# Interface mutations in an antibody Fv against a DNA-binding protein

The target is a DNA-binding protein: MDSVMQQFSDWLKGTIKETLNKLLEIERDDGYNELMNATETCKFLGVDYSTFQKYRYSDDFPKELPAKRWSKRAIKKWLENQI

Starting Fv, numbered sequentially along each chain: VH: QVQLVQSGAEVKKPGSSVKVSCKASGYTFTRYHIHWVRQAPGQGLEWIGYINPAYDYTEYNQKFKDKATITADESTNTAYMELSSLRSEDTAVYYCAREGPGLAYWGQGTLVTVSS VL: DIQMTQSPSTLSASVGDRVTITCSASSSVEIVHWYQQKPGKAPKLLIYTTDDLQSGVPARFSGSGSGTEFTLTISSLQPDDFATYYCHQDFSDPETFGQGTKVEVK

This is the structural model for those sequences.
């Protein structure tokens, strides 16, 4: 496999988890902003506001950027760690 | 254990300013917002605003936008609120509080008295 | 701004009574938080996210509600429960509190 194909393979390859996350990220032009407010984050996570507030203040939840906004990319990574 | 310790009571003249401090301990200071809440004598609670210390990012209740300035110092784990152009109606107890969920942890309050 | 209106403003009760305090929002707020305050003391969080007890809060306190209508209930009032109670919304800025409900000895 030549070096271009290896770089592409490595980009797509990785663990089954990383490939799935990449596909979800690529397939989901989900209409969400890269920085989501609380309502958008609740909808993205599929949880009510009460549950979101408990996630929000757990030690491992993504930091707000700068306030009351959460990175979609960081939320996706956090979800990976919950599995 | 989370602790918020505020500076002592202040007596001020109209037209002056005051800076109240709120020293935080027992948690990662930049992880949580610090809110400021006031309570005028015999009255209820009013939300002033908050700071996210990680970015020095503030939001204010529009009522206090020209009155209060909220800051934080990461090196001392201390939040501050400065009140400018003091008037007698600014007499109140001022609380700092850390969120999570709700306002879970409160300072002991700082009485600011404005009188001639 | 979302106005939070508590009812009643003052409540006279005896030890052992069931006490119910209501909080009405001028528009939907999803959840509320409840605080207890005694004279000369900072507020103390009792209930967060409508119905979850804060650590160290006695089980006689409970919360319920949704949308614009929320309640705090004390199932059997104790001497330590005579205080002023506030509801609080943090769903929409500016964050707002109810005007307070003073629970006093009958």
């Amino acid at each position: 496999m030549d070096s271009v194909m290896q770089q592409f393979s490595d980009w797509l390859k990785g663990t089954i988890k990383e490939t799935l996350n990449k596909l979800l990220e690529i397939e989901r032009d989900d209409g969400y902003n890269e920085l989501m407010n609380a309502t958008e984050t609740c909808k993205f996570l599929g949880v009510d506001y009460s549950t979101f507030q408990k996630y929000r203040y757990s030690d491992d939840f993504p930091k707000e950027l700068p306030a009351k906004r959460w990175s979609k990319r960081a939320i996706k990574k956090w979800l990976e760690n919950q599995i | 254990q989370v602790q918020l310790v505020q500076s002592g009571a202040e007596v001020k003249k109209p037209g002056s300013s005051v800076k109240v401090s709120c020293k935080a301990s027992g948690y990662t200071f930049t992880r949580y917002h610090i809110h400021w809440v006031r309570q005028a004598p015999g009255q209820g609670l009013e939300w002033i605003g908050y700071i996210n210390p990680a970015y020095d990012y503030t939001e204010y209740n529009q009522k206090f936008k020209d009155k209060a300035t909220i800051t934080a110092d990461e090196s001392t784990n201390t939040a501050y609120m400065e009140l400018s152009s003091l008037r007698s109606e600014d007499t109140a107890v001022y609380y700092c509080a850390r969120e999570g969920p709700g306002l879970a942890y409160w300072g002991q309050g700082t009485l600011v008295t404005v009188s001639s | 701004d979302i106005q939070m209106t508590q009812s009643p403003s003052t409540l006279s009760a005896s030890v052992g009574d069931r006490v119910t305090i209501t909080c009405s929002a001028s528009s939907s707020v999803e959840i509320v938080h409840w605080y207890q305050q005694k004279p000369g003391k900072a507020p103390k969080l009792l209930i967060y996210t409508t119905d979850d007890l804060q650590s160290g809060v006695p089980a006689r306190f409970s919360g319920s509600g949704s949308g614009t209508e929320f309640t705090l209930t004390i199932s059997s009032l104790q001497p330590d429960d005579f205080a002023t109670y506030y509801c609080h919304q943090d769903f929409s800025d500016p964050e707002t509190f109810g005007q307070g409900t003073k629970v006093e000895v009958k």

All structures and changes in binding described here are computed predictions, not measurements.

## Design 1: heavy G100E

Heavy G100, in CDR-H3, only grazes target Y57. Its mutation to glutamate is a predicted regression from the baseline, which remains the starting Fv. The glutamate gains no appreciable contact, while heavy Y50 loses its packing against target A67 and heavy N52 its hydrogen bond to the target P66 backbone. The loop may need glycine's small size or flexibility.

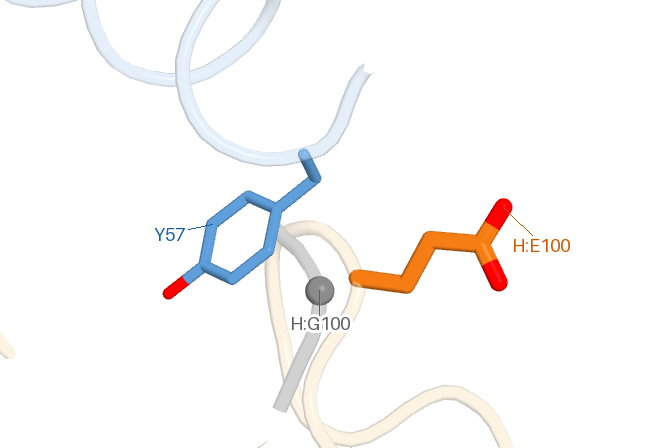
Heavy G100E beside target Y57, with the old side chain gray, the new one orange and the target blue. Dashes in these pictures mark polar contacts in a single prediction; the discussion ignores those that don't recur across predictions.

## Design 2: light E30Y and light I31D

In CDR-L1, light E30 rests against target Y49, and light I31 against target Y49 and S50. Carrying E30Y and I31D, the Fv is expected to bind far more weakly than the baseline, and both mutations are discarded. The complex cannot be modelled reliably. Placing a carboxylate where isoleucine covers an aromatic ring may be costly, although neither mutation is tested alone.

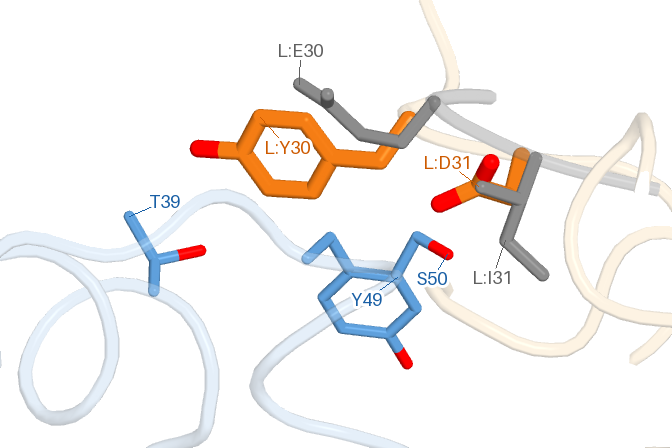
Light I31D and E30Y with target T39, Y49 and S50.

## Design 3: light T49P and light D52A

In CDR-L2, light T49 contacts target S50, and light D52 forms a salt bridge with target K54. The predicted outcome of T49P and D52A is a loss of target engagement, so the baseline stands. The new contacts are uncertain. Proline may distort the loop and alanine cannot pair with lysine; either could contribute.

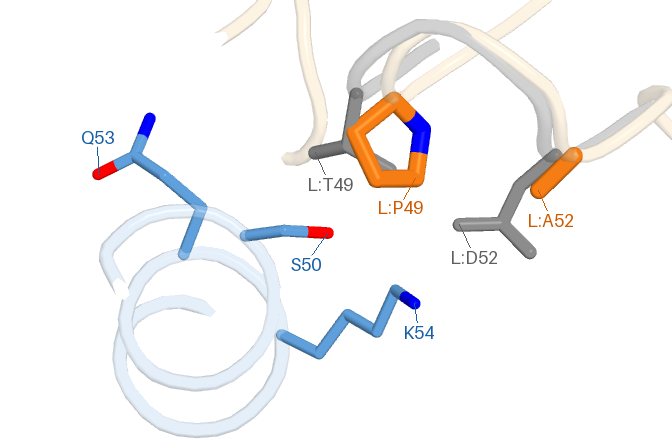
Light T49P and D52A, overlaid on the baseline pose, with target S50, Q53 and K54.

## Design 4: heavy E99L and heavy G100L

Heavy E99 hydrogen-bonds to and packs against target Y57, but lies near the like charge of target E64; heavy G100 makes little contact. With leucine at both positions, the computed verdict is much worse binding, and the pair is dropped. No dependable pose emerges. Any relief of repulsion is perhaps outweighed by losing the hydrogen bond or crowding CDR-H3.

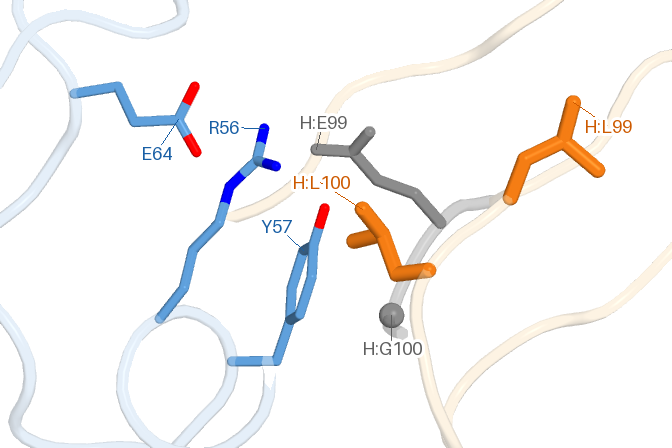
Heavy E99L and G100L, overlaid on the baseline pose, with target R56, Y57 and E64.

## Design 5: heavy R31S and heavy G100R

Heavy R31, in CDR-H1, hydrogen-bonds to the backbone of target S58, D59 and F61, while heavy G100 skirts target Y57. The combination of R31S and G100R is predicted to underperform the baseline by a wide margin and is not kept. Its placement is unresolved. Serine is probably too short to reach the target loop, and replacing the glycine may add a penalty.

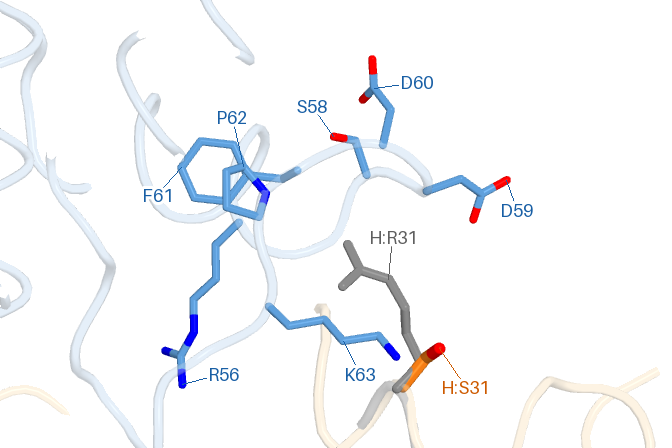
Heavy R31S, overlaid on the baseline pose, with target R56 and S58 through K63.

## Design 6: light D52T and light F91Y

Light D52 pairs with target K54, and light F91, in CDR-L3, lies against target Y49. With D52T and F91Y, modelled binding holds roughly steady, and the baseline is retained. Threonine hydrogen-bonds to target K54, and tyrosine preserves the aromatic packing. A neutral polar partner therefore seems adequate for this lysine, at least in this combination.

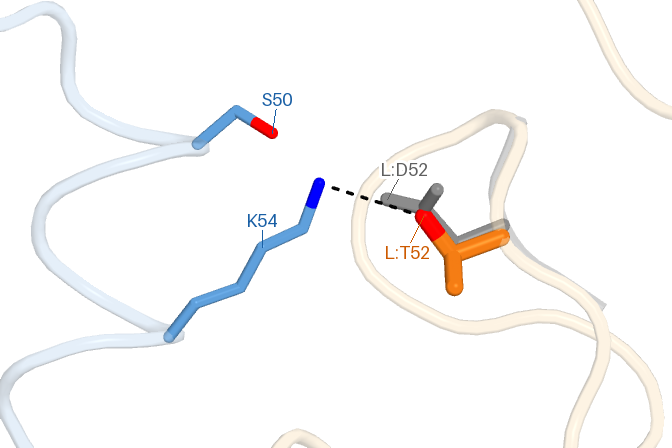
Light D52T with target S50 and K54.

## Design 7: heavy R31K

Heavy R31K puts lysine in place of the arginine that bonds to the backbone of target S58, D59 and F61. The prediction is essentially no change from the baseline, which keeps arginine. Lysine hydrogen-bonds only to the backbone of target D59 and also packs against that residue. A long, positively charged donor appears sufficient here.

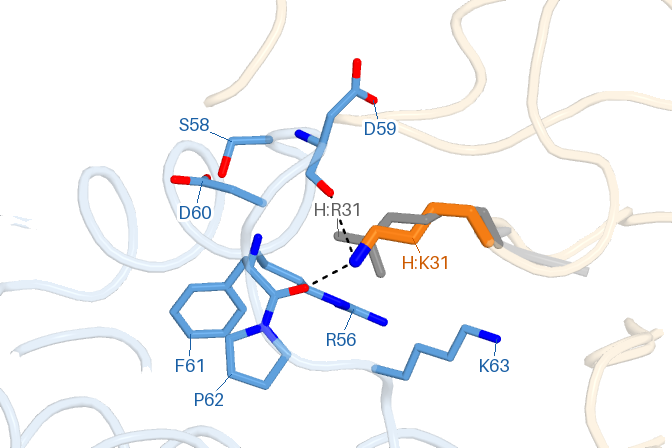
Heavy R31K with target R56 and S58 through K63.

## Design 8: heavy Y55M and light D90N

Heavy Y55, in CDR-H2, covers target L65 and P66; light D90, in CDR-L3, only brushes target Y49, Q53 and K68. Carrying Y55M and D90N, the Fv is expected to bind about as well as the baseline, and neither mutation is adopted. Methionine maintains the hydrophobic contacts, and asparagine hydrogen-bonds to target Q53. Heavy N52 switches its backbone partner from target P66 to E64, while heavy Y50 and heavy Y57 stop packing against target A67. These gains and losses may cancel.

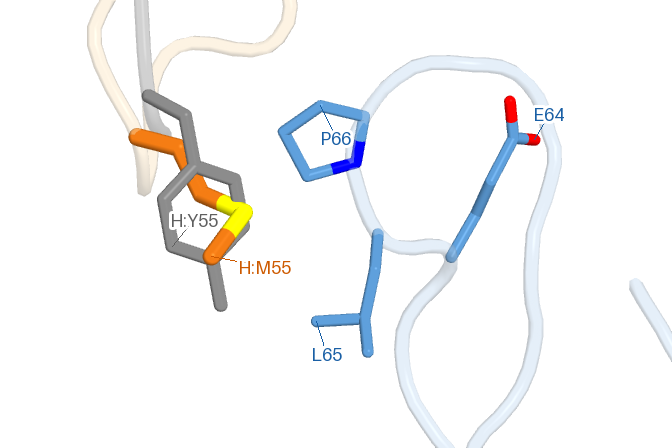
Heavy Y55M with target E64, L65 and P66.

## Design 9: heavy R31K and heavy P101G

Heavy R31 bonds to the target loop backbone, and heavy P101, in CDR-H3, sits against target Y57. The predicted outcome of R31K with P101G is a large loss of engagement, leaving the baseline in place. No trustworthy pose is obtained. Because R31K alone is tolerated, P101G is the likelier cause: glycine removes both a packing surface and a constraint on loop shape.

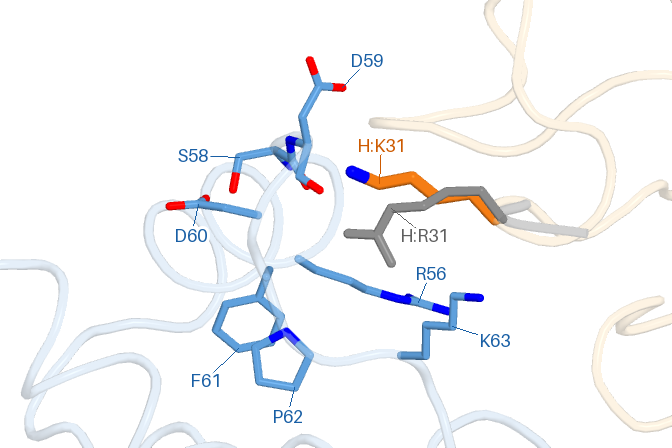
Heavy R31K, overlaid on the baseline pose, with target R56 and S58 through K63.

## Design 10: light I31M and light T49E

Light I31 contacts target Y49 and S50, and light T49 also meets target S50. For I31M with T49E, the computed verdict is worse binding, and both are set aside. The new contacts cannot be assigned with confidence. Compact, β-branched residues may fit this target helix better than long, flexible ones.

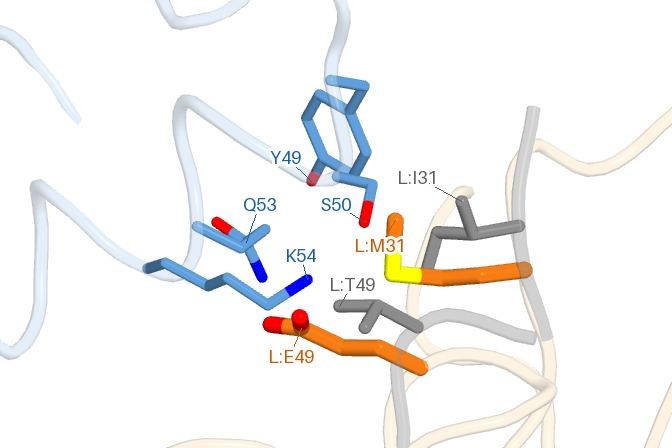
Light I31M and T49E with target Y49, S50, Q53 and K54.

## Design 11: heavy H33Y and heavy Y57L

Heavy H33, in CDR-H1, makes marginal contact with target R56, E64, P66 and A67; heavy Y57, in CDR-H2, lies over target P66 and A67. Together, H33Y and Y57L are predicted to underperform the baseline and are not retained. The pose is uncertain. Tyrosine may crowd the histidine site, or leucine may cover the target loop less well than a ring does.

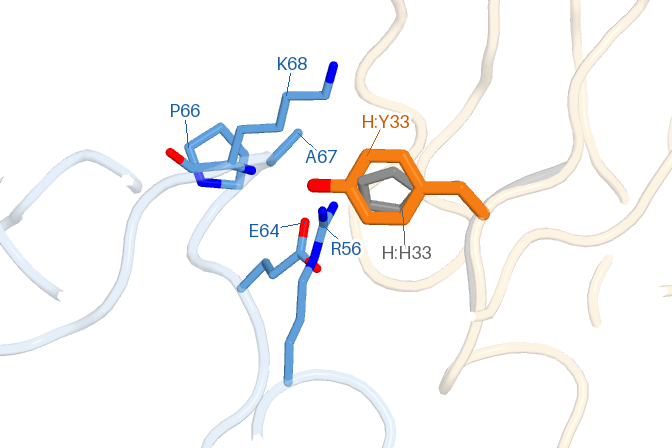
Heavy H33Y, overlaid on the baseline pose, with target R56, E64, P66, A67 and K68.

## Design 12: heavy Y32S and light E30V

Heavy Y32, in CDR-H1, packs against target Y57, and light E30 against target Y49. With Y32S and E30V, modelled binding deteriorates, so the baseline stays. Valine still meets target Y49, but serine has no consistent target contact. Heavy R31, Y50 and N52 also lose interactions with target S58, A67 and P66, respectively. Reduced packing around target Y57 is a plausible cause, although the valine cannot be excluded.

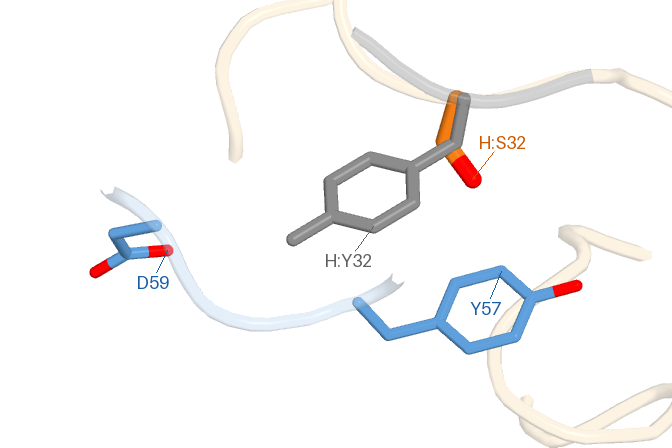
Heavy Y32S with target Y57 and D59.

## Design 13: heavy Y32R

Heavy Y32R substitutes arginine for the ring that leans on target Y57. The mutation is a predicted improvement, and this design becomes the baseline. Arginine retains the packing and adds a hydrogen bond to the backbone of target Y57, although heavy R31 gives up its bond to target S58. Arginine probably suits this helix end because its aliphatic stem can pack while its guanidinium reaches an exposed carbonyl.

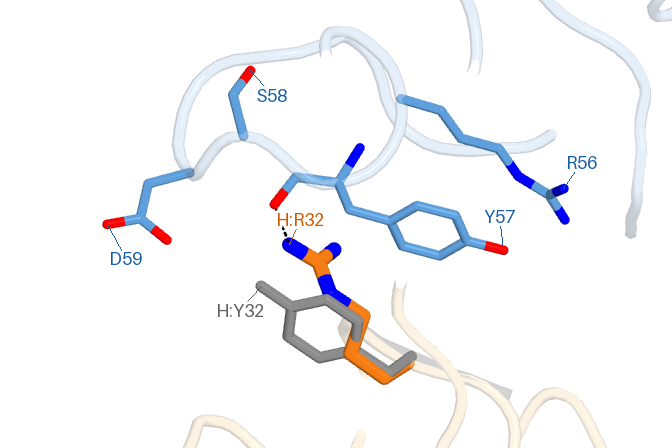
Heavy Y32R with target R56, Y57, S58 and D59.

## Design 14: heavy G100W and light E30I

Heavy G100 has minimal contact with target Y57, and light E30 rests on target Y49. Carrying G100W and E30I, the Fv is expected to bind far more weakly than the new baseline, and neither is kept. Tryptophan packs against target Q53, K54 and Y57, isoleucine still meets target Y49, and heavy Y55 reaches target K63. However, heavy R31 loses its bond to target F61, and heavy H33 and Y50 their packing against target A67. The indole may displace neighboring loops, consistent with the poorer predictions for every design replacing heavy G100.

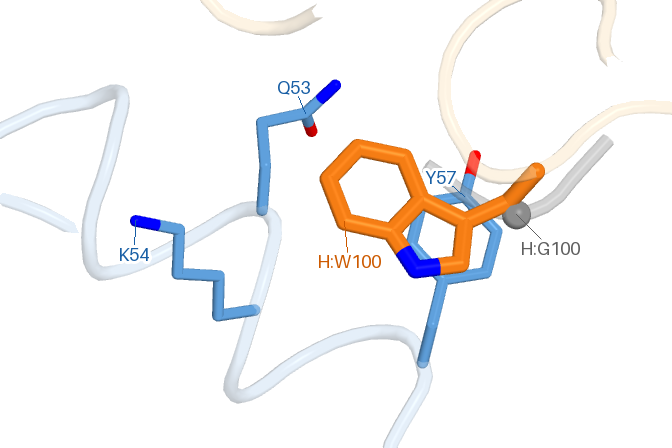
Heavy G100W with target Q53, K54 and Y57.

## Design 15: heavy R31K alongside heavy R32

In the current baseline, heavy R31 bonds to the backbone of target D59 and F61 and contacts target K63. The predicted outcome of R31K is no appreciable change in engagement, and arginine stays. Lysine keeps only the bond to target D59, again suggesting that arginine's additional contacts are dispensable.

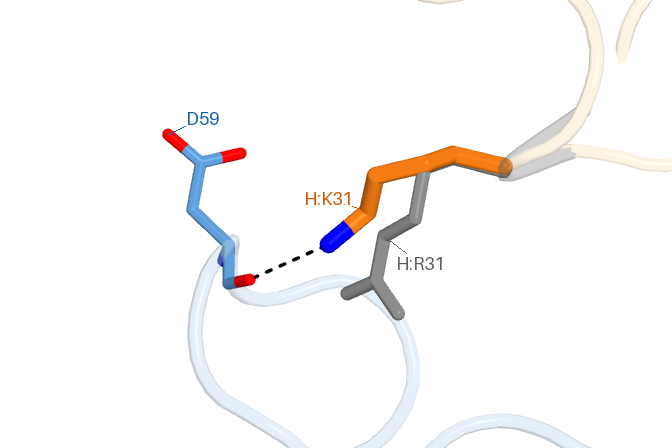
Heavy R31K beside target D59, with the baseline binder overlaid on the new pose.

## Design 16: heavy Y57F and light E95W

Heavy Y57 covers target P66 and A67, and light E95, in CDR-L3, forms a salt bridge with target K68. For Y57F with E95W, the computed verdict is improved binding, and both are carried forward. Phenylalanine preserves the packing, whereas tryptophan scarcely reaches target K68. Heavy H33 exchanges a hydrogen bond to target E64 for packing, heavy N52 bonds to that residue's backbone, and the light D90 backbone bonds to target Y49. Heavy H33 and Y50 no longer pack against target A67. The interface may settle more favorably, but these contacts neither clearly explain the gain nor assign it to one mutation.

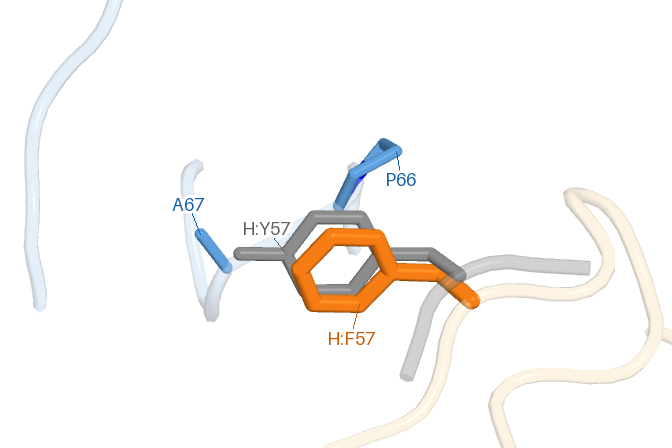
Heavy Y57F with target P66 and A67.

## Heavy Y32R, heavy Y57F and light E95W combined

The best design overall carries these three mutations. It is predicted to bind far better than the starting Fv, with moderate confidence in the modelled interface.

Final sequence: VH: QVQLVQSGAEVKKPGSSVKVSCKASGYTFTRRHIHWVRQAPGQGLEWIGYINPAYDFTEYNQKFKDKATITADESTNTAYMELSSLRSEDTAVYYCAREGPGLAYWGQGTLVTVSS VL: DIQMTQSPSTLSASVGDRVTITCSASSSVEIVHWYQQKPGKAPKLLIYTTDDLQSGVPARFSGSGSGTEFTLTISSLQPDDFATYYCHQDFSDPWTFGQGTKVEVK

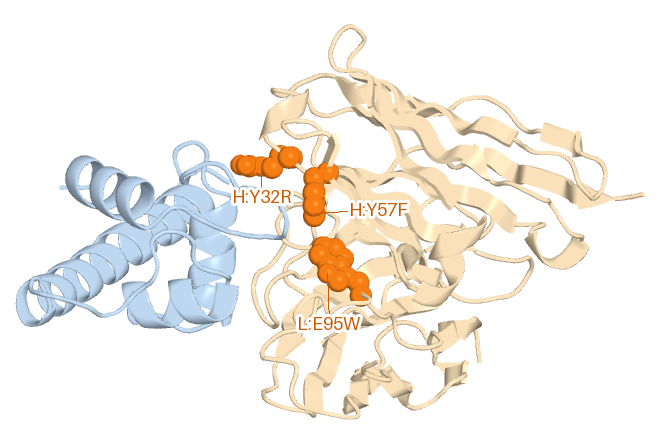
The final complex, with the target pale blue, the binder pale orange and the side chains that differ from the start as orange spheres.

## What the predictions favor

Around target Y57, the predictions favor a polar heavy E99, a rigid heavy P101 and an arginine at heavy 32 that both packs and bonds to backbone. The adjoining target loop suits a long cationic donor, arginine or lysine, at heavy 31. Target L65, P66 and A67 suit hydrophobic cover: tyrosine or methionine at heavy 55 and an aromatic ring at heavy 57.

On the light chain, the favored designs surround target Y49 with isoleucine at 31 and an aromatic residue at 91. They offer target K54 an acidic or polar partner at light 52 and pair target K68 with light D93.

The predictions argue against replacing heavy G100, even when contacts are added, and against glycine at heavy 101. More tentatively, because the evidence comes from paired mutations, they disfavor serine at heavy 31 or 32, leucine at heavy 57 or 99, tyrosine at heavy 33, and loss of the β-branched residues at light 31 and 49.